Designing a minibinder against a Leptolyngbya PAS domain

A glutamine sits amid the leucines and isoleucines of a helix on the target, offering hydrogen bonds in otherwise greasy surroundings. Beside it lies a sheet with hydrophobic side chains and an arginine. The target is a PAS domain-containing protein from an unclassified Leptolyngbya, and the binder is a 94-residue design with three helices.

Target sequence: MMRIFAFLERDAILQQLIEGVIVTDVKGRITFVNDAASRLHGVAKLDVLPEDYSEMYHLYTEEGHPYPAAELPLSRAVLKDEVVKEARWRIRRSDGTEILVEGNARPVYDEQGRKIAAVLTLRAL

Starting binder: MDPVVAAMAFLLSDALDSLEEYYRNAVARGVPGAEELAEEVADFKERIARRLKEILAEHRRGEISPEEAMRRLKRLKKEMLRFALSLIEREEAS

Backbone model:
């Protein structure tokens, strides 16, 4: 049976609703980690600052090197006000598994245009 | 305004915009049946966006706590998930 649209594009919209979510304050301190993000990382540490993201969440480049903390999508969003889309990295979980993820990061603004947070969304590939 | 509430509201609003854009593009491409689905999506988005704005306004005025605002946002998210799944089921049934 032929579908009207490519199901992958529609499934990506559904994924926005069930993805992992991490939120920071304006200094990049992690203040919220949802259940999906906790399952992807195997950890849900709060109060982690950008310089410690890669170490505390066990983040690696696609090539397998420790991800430079300042280059992480969430770091760029909170510290440089960048909107980062479809970035990829690896997570090494404490049980020894490693997964590839894809994510987006961006600053969050209040109604006066002031940055009040940054948010990362991510999913396993 | 609580930053987590703001971030979650933004994510829900972005998902609504993405859903509407998806079906609007299908109409522009002339996909059969897309106009009816796009109209349903537009109506749904309008209703959910209105409720989302109400939650944020009440929270900004201090009328509901960040915890209550998050509970209401999670309820909207569940409604959005149910709606999105219903669209998939109807498309697969055709």
């Amino acid at each position: 049976m032929m579908r009207i649209f490519a199901f992958l594009e529609r499934d990506a919209i559904l994924q926005q609703l069930i993805e992992g979510v991490i939120v920071t304050d304006v200094k990049g301190r992690i203040t919220f980690v949802n259940d999906a993000a906790s399952r992807l990382h195997g950890v849900a540490k709060l109060d982690v600052l950008p310089e410690d993201y890669s170490e505390m969440y066990h983040l690696y480049t696609e090539e397998g090197h420790p991800y430079p903390a300042a280059e992480l999508p969430l770091s760029r969003a909170v510290l440089k006000d960048e909107v980062v889309k479809e970035a990829r990295w690896r997570i090494r979980r404490s049980d020894g598994t490693e997964i590839l993820v894809e994510g987006n990061a961006r600053p969050v603004y209040d109604e006066q245009g002031r940055k009040i947070a940054a948010v990362l969304t991510l999913r396993a590939l | 305004m609580d930053p987590v509430v703001a971030a979650m509201a933004f994510l829900l609003s972005d998902a609504l915009d993405s859903l509407e854009e998806y079906y609007r593009n299908a109409v522009a491409r002339g996909v059969p049946g897309a106009e009816e689905l796009a109209e349903e999506v537009a109506d749904f988005k309008e209703r959910i966006a209105r409720r989302l704005k109400e939650i944020l306004a009440e929270h900004r005025r201090g009328e509901i706590s960040p915890e209550e605002a998050m509970r209401r946002l999670k309820r909207l998210k569940k409604e959005m998930l149910r709606f999105a799944l219903s669209l998939i089921e109807r498309e697969e049934a055709s």

All structures and binding effects here are computed by a model, not measured. The binder's first helix runs across the target's sheet and past that glutamine, Q16, while its third helix lies against the target's helix. Each step mutates the parent sequence, meaning the best binder so far, and is compared with it.

What does D14N/V31T/K77I do, given that D14 hydrogen-bonds to target Q16, V31 rests on target F5, and K77 lies against target L17 and bonds to its backbone? The modelled interface deteriorates sharply. N14 and T31 find no lasting partner, I77 only grazes L17, and binder S18 also loses its bond to Q16. The combined loss of polar and hydrophobic contacts probably explains the drop.

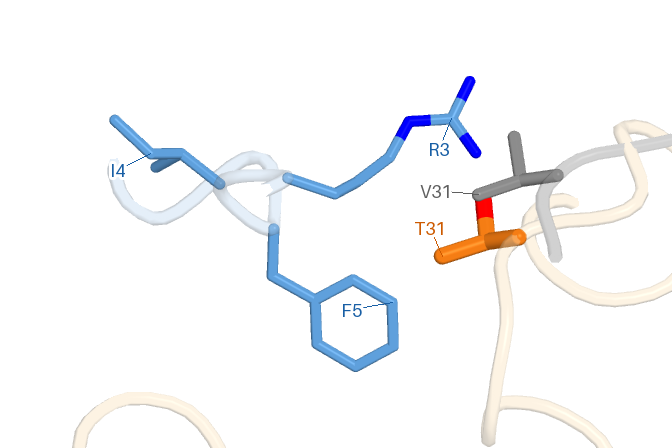
V31T near target R3, I4 and F5, with the old side chain gray, the new one orange and target residues blue. Here and below, any dashes link polar atoms that lie close in one sampled model; the discussion ignores those that don't recur across predictions.

Binder L11 sits on V21, V119 and T121 of the target's sheet. How does L11A/D14P/K77R fare, changing it along with the partners of target Q16 and L17? It ranks far worse. R77 keeps the backbone bond and reaches target I18, and binder P3 gains target I116, but A11 and P14 hardly reach the target. Alanine likely leaves a gap over the sheet, and proline may distort the first helix.

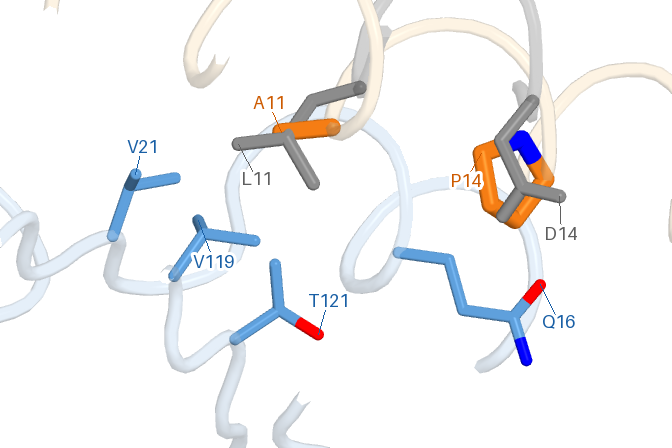
L11A and D14P with target Q16, V21, V119 and T121.

What about L11F/A15T/L19V/V31A, where L11 covers the sheet and the other old residues touch target L17, I13 and F5, respectively? The calculation strongly disfavors it. F11 retains target V21 and T121, and T15 retains L17, but V19 only brushes I13 and A31 loses F5. Binder F10 gains target V108, while the D14 bond to Q16 and the L81 contact with target I18 disappear. Shorter side chains and a bulkier ring may together spoil the fit.

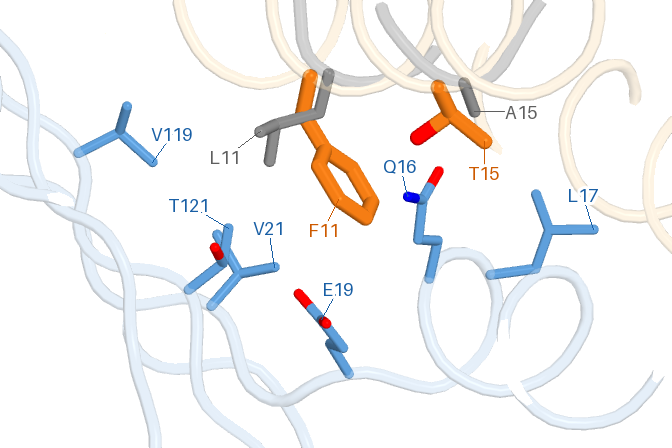
L11F and A15T with target Q16, L17, V21, V119 and T121.

In the parent sequence, A6 skims target V108 and I116, and S94 skims target M1. What follows from A6E/L11D/A15I/S94D, which also alters the residues on the sheet and on target L17? The variant ranks much worse, and the model cannot place it reliably. No new contacts can be read, though burying aspartate against the sheet's valines would plausibly be costly.

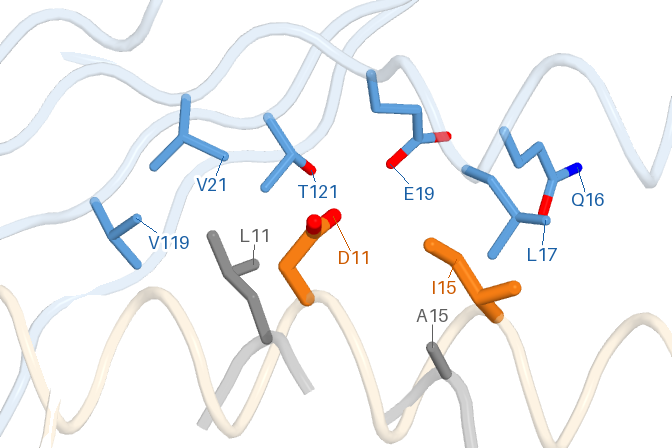
L11D and A15I with target Q16, L17, V21, V119 and T121.

Does S86E matter, at a third-helix position with no persistent target contact? The ranking is essentially unchanged, and the parent sequence stays. E86 finds no partner either, so its charge presumably remains in solvent.

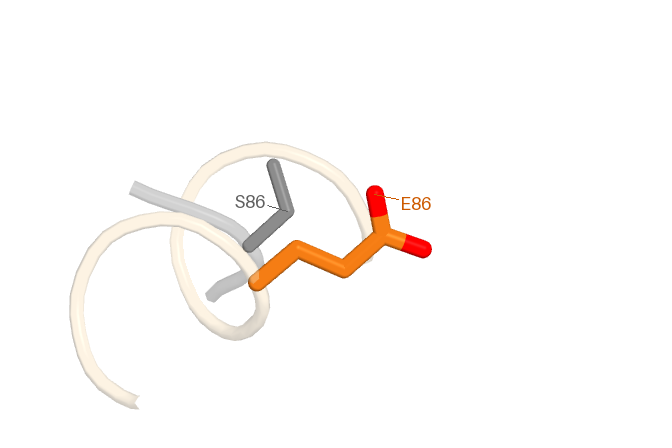
S86E, with no target residue close enough to be drawn.

Binder Y22 spreads over target F5, E9, R10 and I13, and A15 meets target L17. R60 lightly touches target E111, as E92 does target R3 and R10. What is the effect of A15L/Y22Q/R60I/E92K? It is expected to reduce affinity greatly. L15 reaches Q16 and L17, and I60 leans on E111, but Q22 keeps only I13 and K92 has no partner. The hydrogen bonds to Q16 and the L81 contact with target I18 vanish. Losing the broad ring may hurt, as may crowding Q16 with leucine.

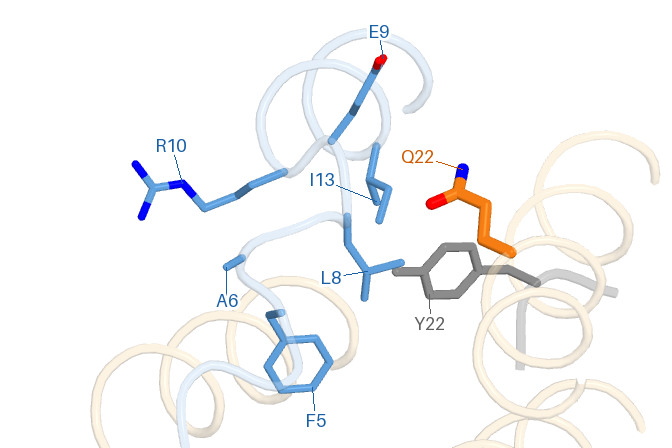
Y22Q with target F5, E9, R10 and I13.

How does D14T/P32D/K77A/M80V compare, when D14 bonds to target Q16, P32 has no regular partner, and K77 and M80 flank target L17? The modelled interface deteriorates badly. V80 still meets L17 and binder L81 gains target L14, but A77 loses contact, T14 scarcely reaches Q16, and D32 merely brushes target M1. The shorter side chains probably leave the target's helix less well held.

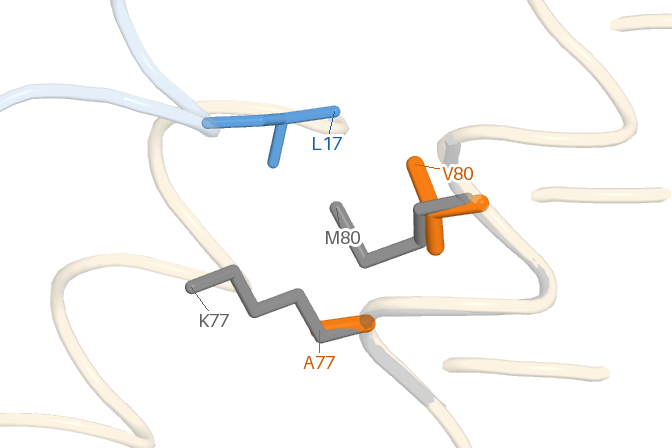
M80V and K77A beside target L17.

Binder I88 lies against target R10 and L14. What happens with L11W/Y22E/I88D/S94M, which also replaces the leucine on the sheet, the tyrosine over target I13 and the serine near target M1? The calculation disfavors it heavily and yields no dependable binding arrangement. Tryptophan may be too large for the sheet site, and the acids remove hydrophobic surface, but these causes cannot be separated.

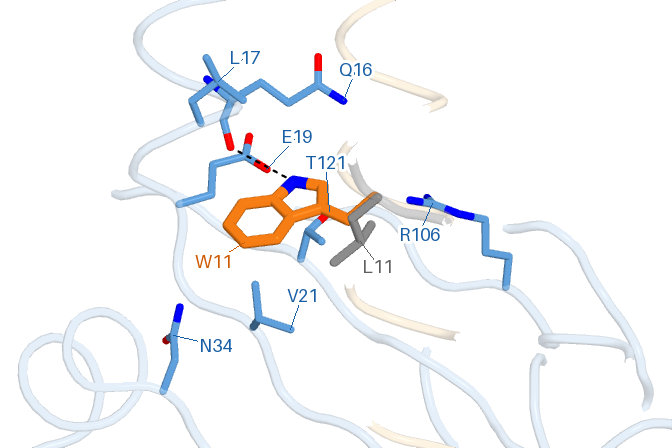
L11W with target Q16, L17, V21, R106 and T121.

What of P3Y/F10Y/R60D, where P3 skirts target V23, I116 and A117, F10 lies on target R106, and R60 is near target E111? It ranks far worse, and the binder's position becomes uncertain. Aspartate could repel E111, but there are no trustworthy contacts to explain the result.

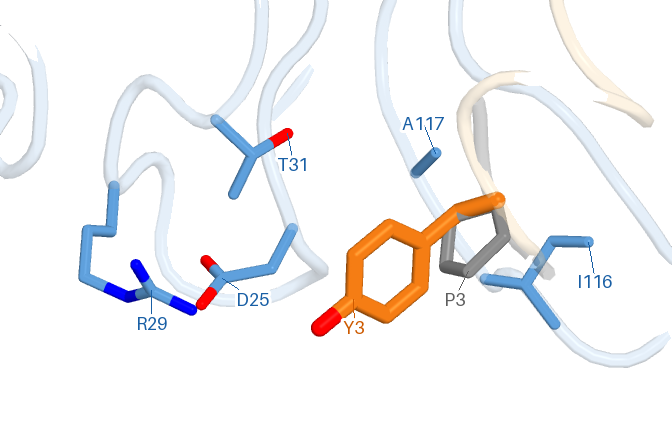
P3Y with target D25, R29, T31, I116 and A117.

Binder S18 hydrogen-bonds to target Q16, so what does S18N bring? The modelled interface improves, and this variant becomes the parent sequence. N18 keeps the bond, while binder K77 loses its bond to the target L17 backbone. The contacts alone do not explain the gain, though an amide that can both donate and accept hydrogen bonds may suit the glutamine better.

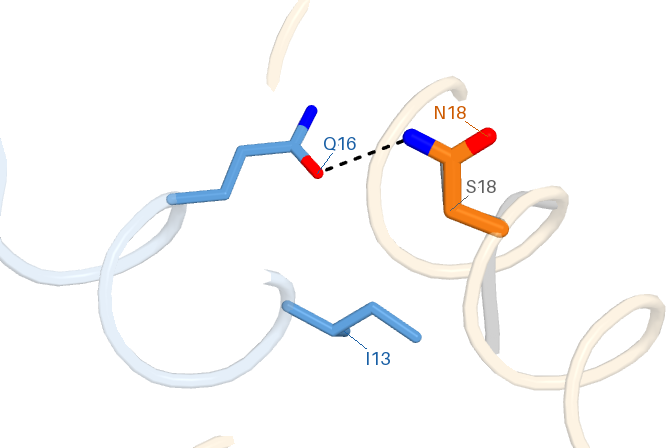
S18N with target I13 and Q16.

What comes of N25E, at a first-helix position that does not regularly meet the target? The calculation is indifferent, and the mutation is not kept. E25 also stays clear of the target, which probably leaves its charge little to act on.

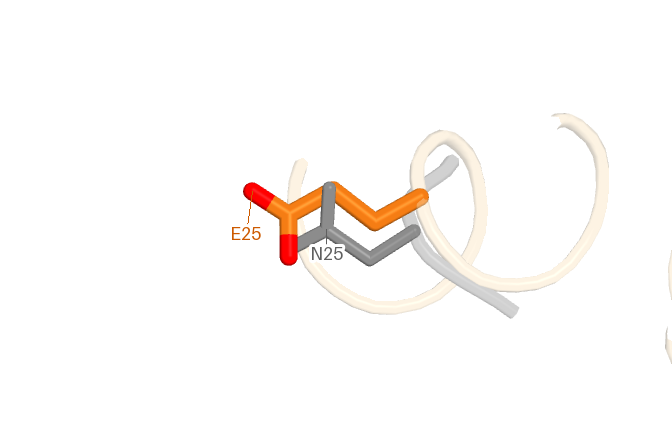
N25E, with no target residue near enough to be shown.

D14 and N18 now both bond to target Q16, and K77 only grazes target L17. Where does D14E/N18D/K77R rank? It ranks worse. D18 still bonds to Q16, R77 bonds to the L17 backbone, and binder Y22 and A26 gain target F5, but E14 only brushes Q16 and target R106. Aspartate's side chain cannot donate a hydrogen bond as asparagine's can, so it may be the poorer partner for Q16.

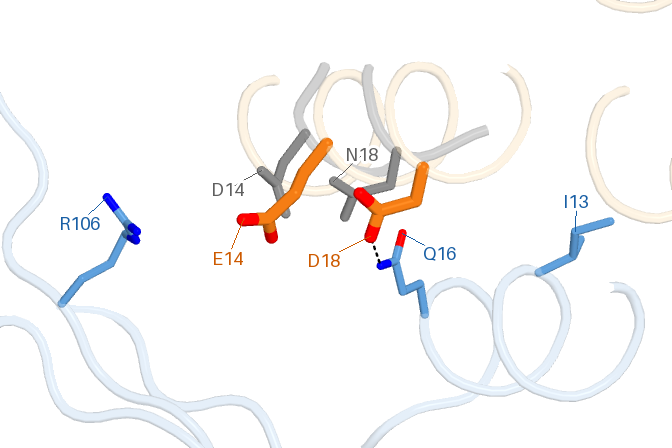
N18D and D14E with target I13, Q16 and R106.

And D14E alone, lengthening the acid that bonds to target Q16? The modelled interface holds level, so the parent sequence stands. E14 forms a salt bridge with target R106 instead, apparently trading one polar contact for another of similar worth.

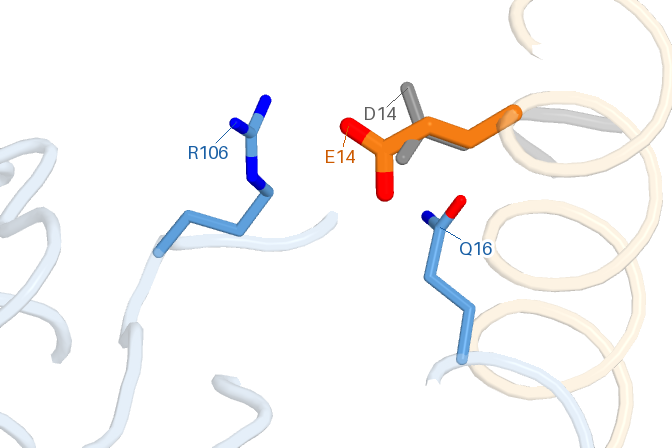
D14E with target Q16 and R106.

In the parent sequence, A7 fits against target V23 and V119, R60 forms a salt bridge with target E111, L81 covers target L14, L17 and I18, and I88 meets target R10. What does A7W/R60E/L81M/I88M do? It is strongly disfavored by the calculation, and the binder docks differently. W7 moves to target A12, Q15, Q16, V21 and T121, the methionines shift toward target F5, and E60 loses contact. Tryptophan probably cannot fit where alanine approached the sheet so closely.

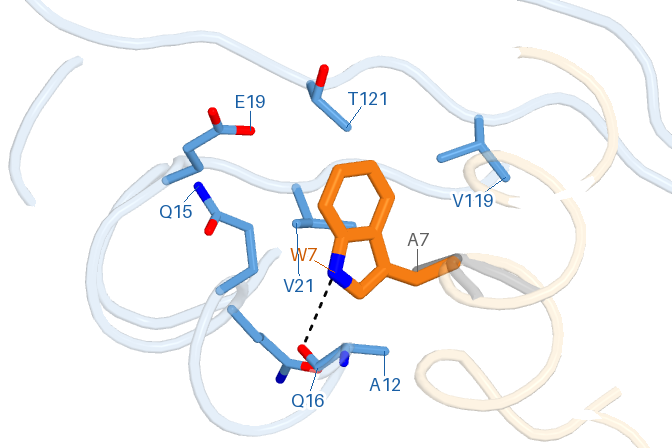
A7W with target A12, Q15, Q16, V21 and T121, the parent binder overlaid on the variant's pose.

What does K77R do by itself, replacing a lysine that just reaches target L17? It ranks about the same and is not retained, although R77 bonds to the L17 backbone. Since D14E alone is also neutral, N18D becomes the likeliest cause of the setback with D14E/N18D/K77R, though it is never tried alone.

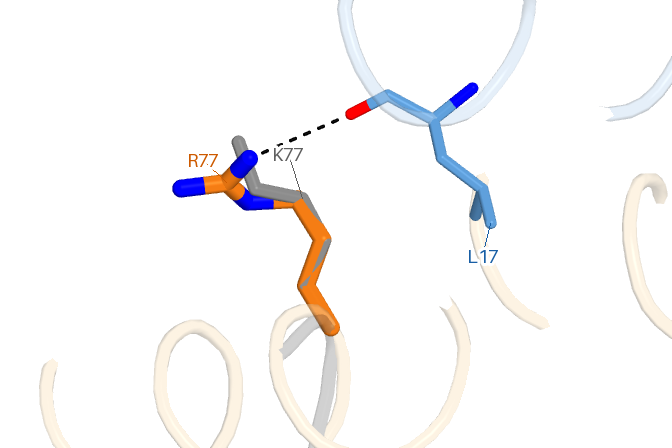
K77R beside target L17.

F10 rests on target R106, L12 and K77 skim target L17, and D14 bonds to target Q16. How does F10E/L12N/D14E/K77R turn out? It is expected to enhance affinity, and all four mutations are carried forward. E10 and E14 both form salt bridges with R106, and R77 lies against L17 and bonds to the backbone of Q16 and L17. N12 has no partner, and binder A15 and Y22 lose target L17 and A6, respectively. Flanking the arginine with acids plausibly helps, but L12N or the combination could also be responsible.

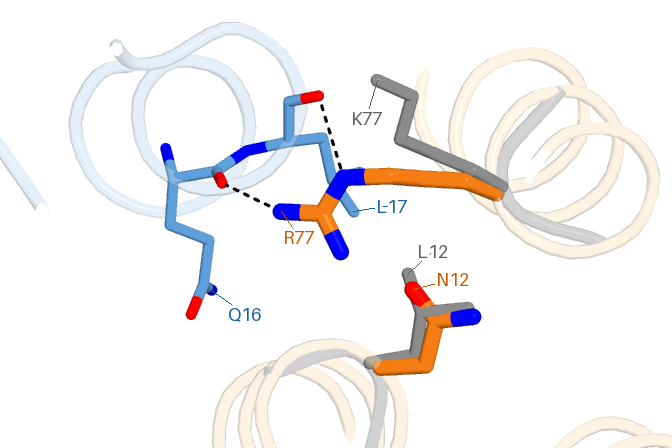
K77R and L12N with target Q16 and L17.

What results from L19M/A49S/L85E, given that L19 touches target I13, A49 has no steady partner, and L85 touches target L14? The calculation favors it, and it becomes the parent sequence. M19 stays on I13, S49 remains out of contact, and E85 only brushes L14. Flexible methionine may fit I13 better, but the contacts offer no clear explanation, and no single mutation can be credited.

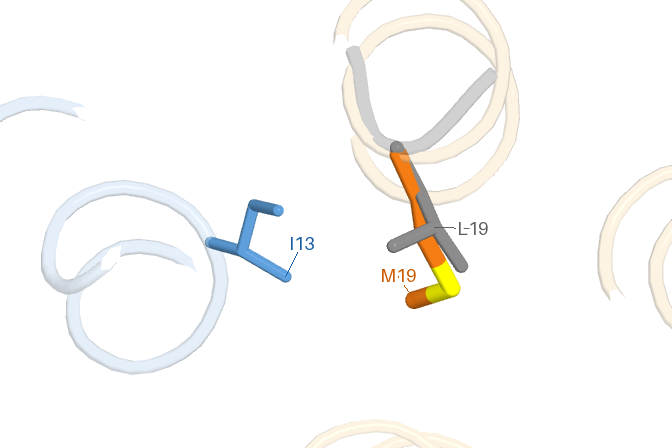
L19M beside target I13.

This last variant is the best overall. It carries F10E/L12N/D14E/S18N/L19M/A49S/K77R/L85E and ranks far better than the start, with a confidently predicted interface.

Final binder: MDPVVAAMAELNSEALDNMEEYYRNAVARGVPGAEELAEEVADFKERISRRLKEILAEHRRGEISPEEAMRRLKRLRKEMLRFAESLIEREEAS

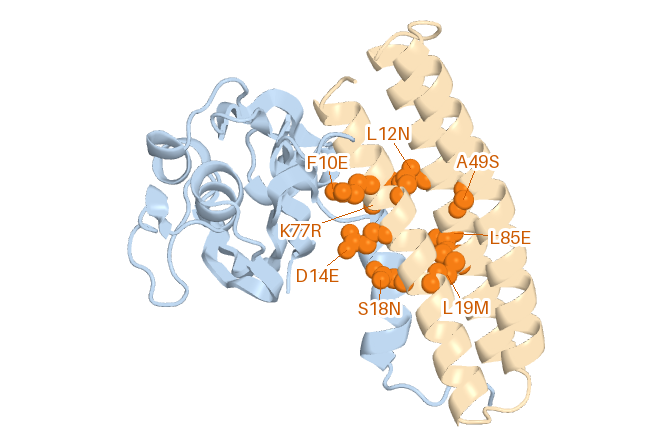
The final complex, with the target pale blue, the binder pale orange and side chains that differ from the start as orange spheres.

The predictions favor a close hydrophobic fit on the target's sheet: binder V4 on V23 and F32, a small A7 on V23 and V119, and L11 on V21 and T121. On the target's helical side, they favor the ring of binder Y22 across F5, E9, R10 and I13, with M19 on I13, and binder M80, L81 and I88 covering L17, I18 and L14.

Around this core, the favored design places glutamates at binder positions 10 and 14 for target R106, and asparagine at 18 for target Q16, the only mutation that improves the ranking alone. Binder R77 meets the backbone of target Q16 and L17, while binder R60 and E92 pair with target E111 and R10. Acids at binder positions 25 and 86, away from the target, make little difference.

The calculations argue against bulk at binder position 7, replacing L11 or Y22, shortening the side chain at 77, removing the acid at 14 or the arginine at 60, and putting an acid at 18. Each warning comes from mutations made in groups, so it remains an inference about that position.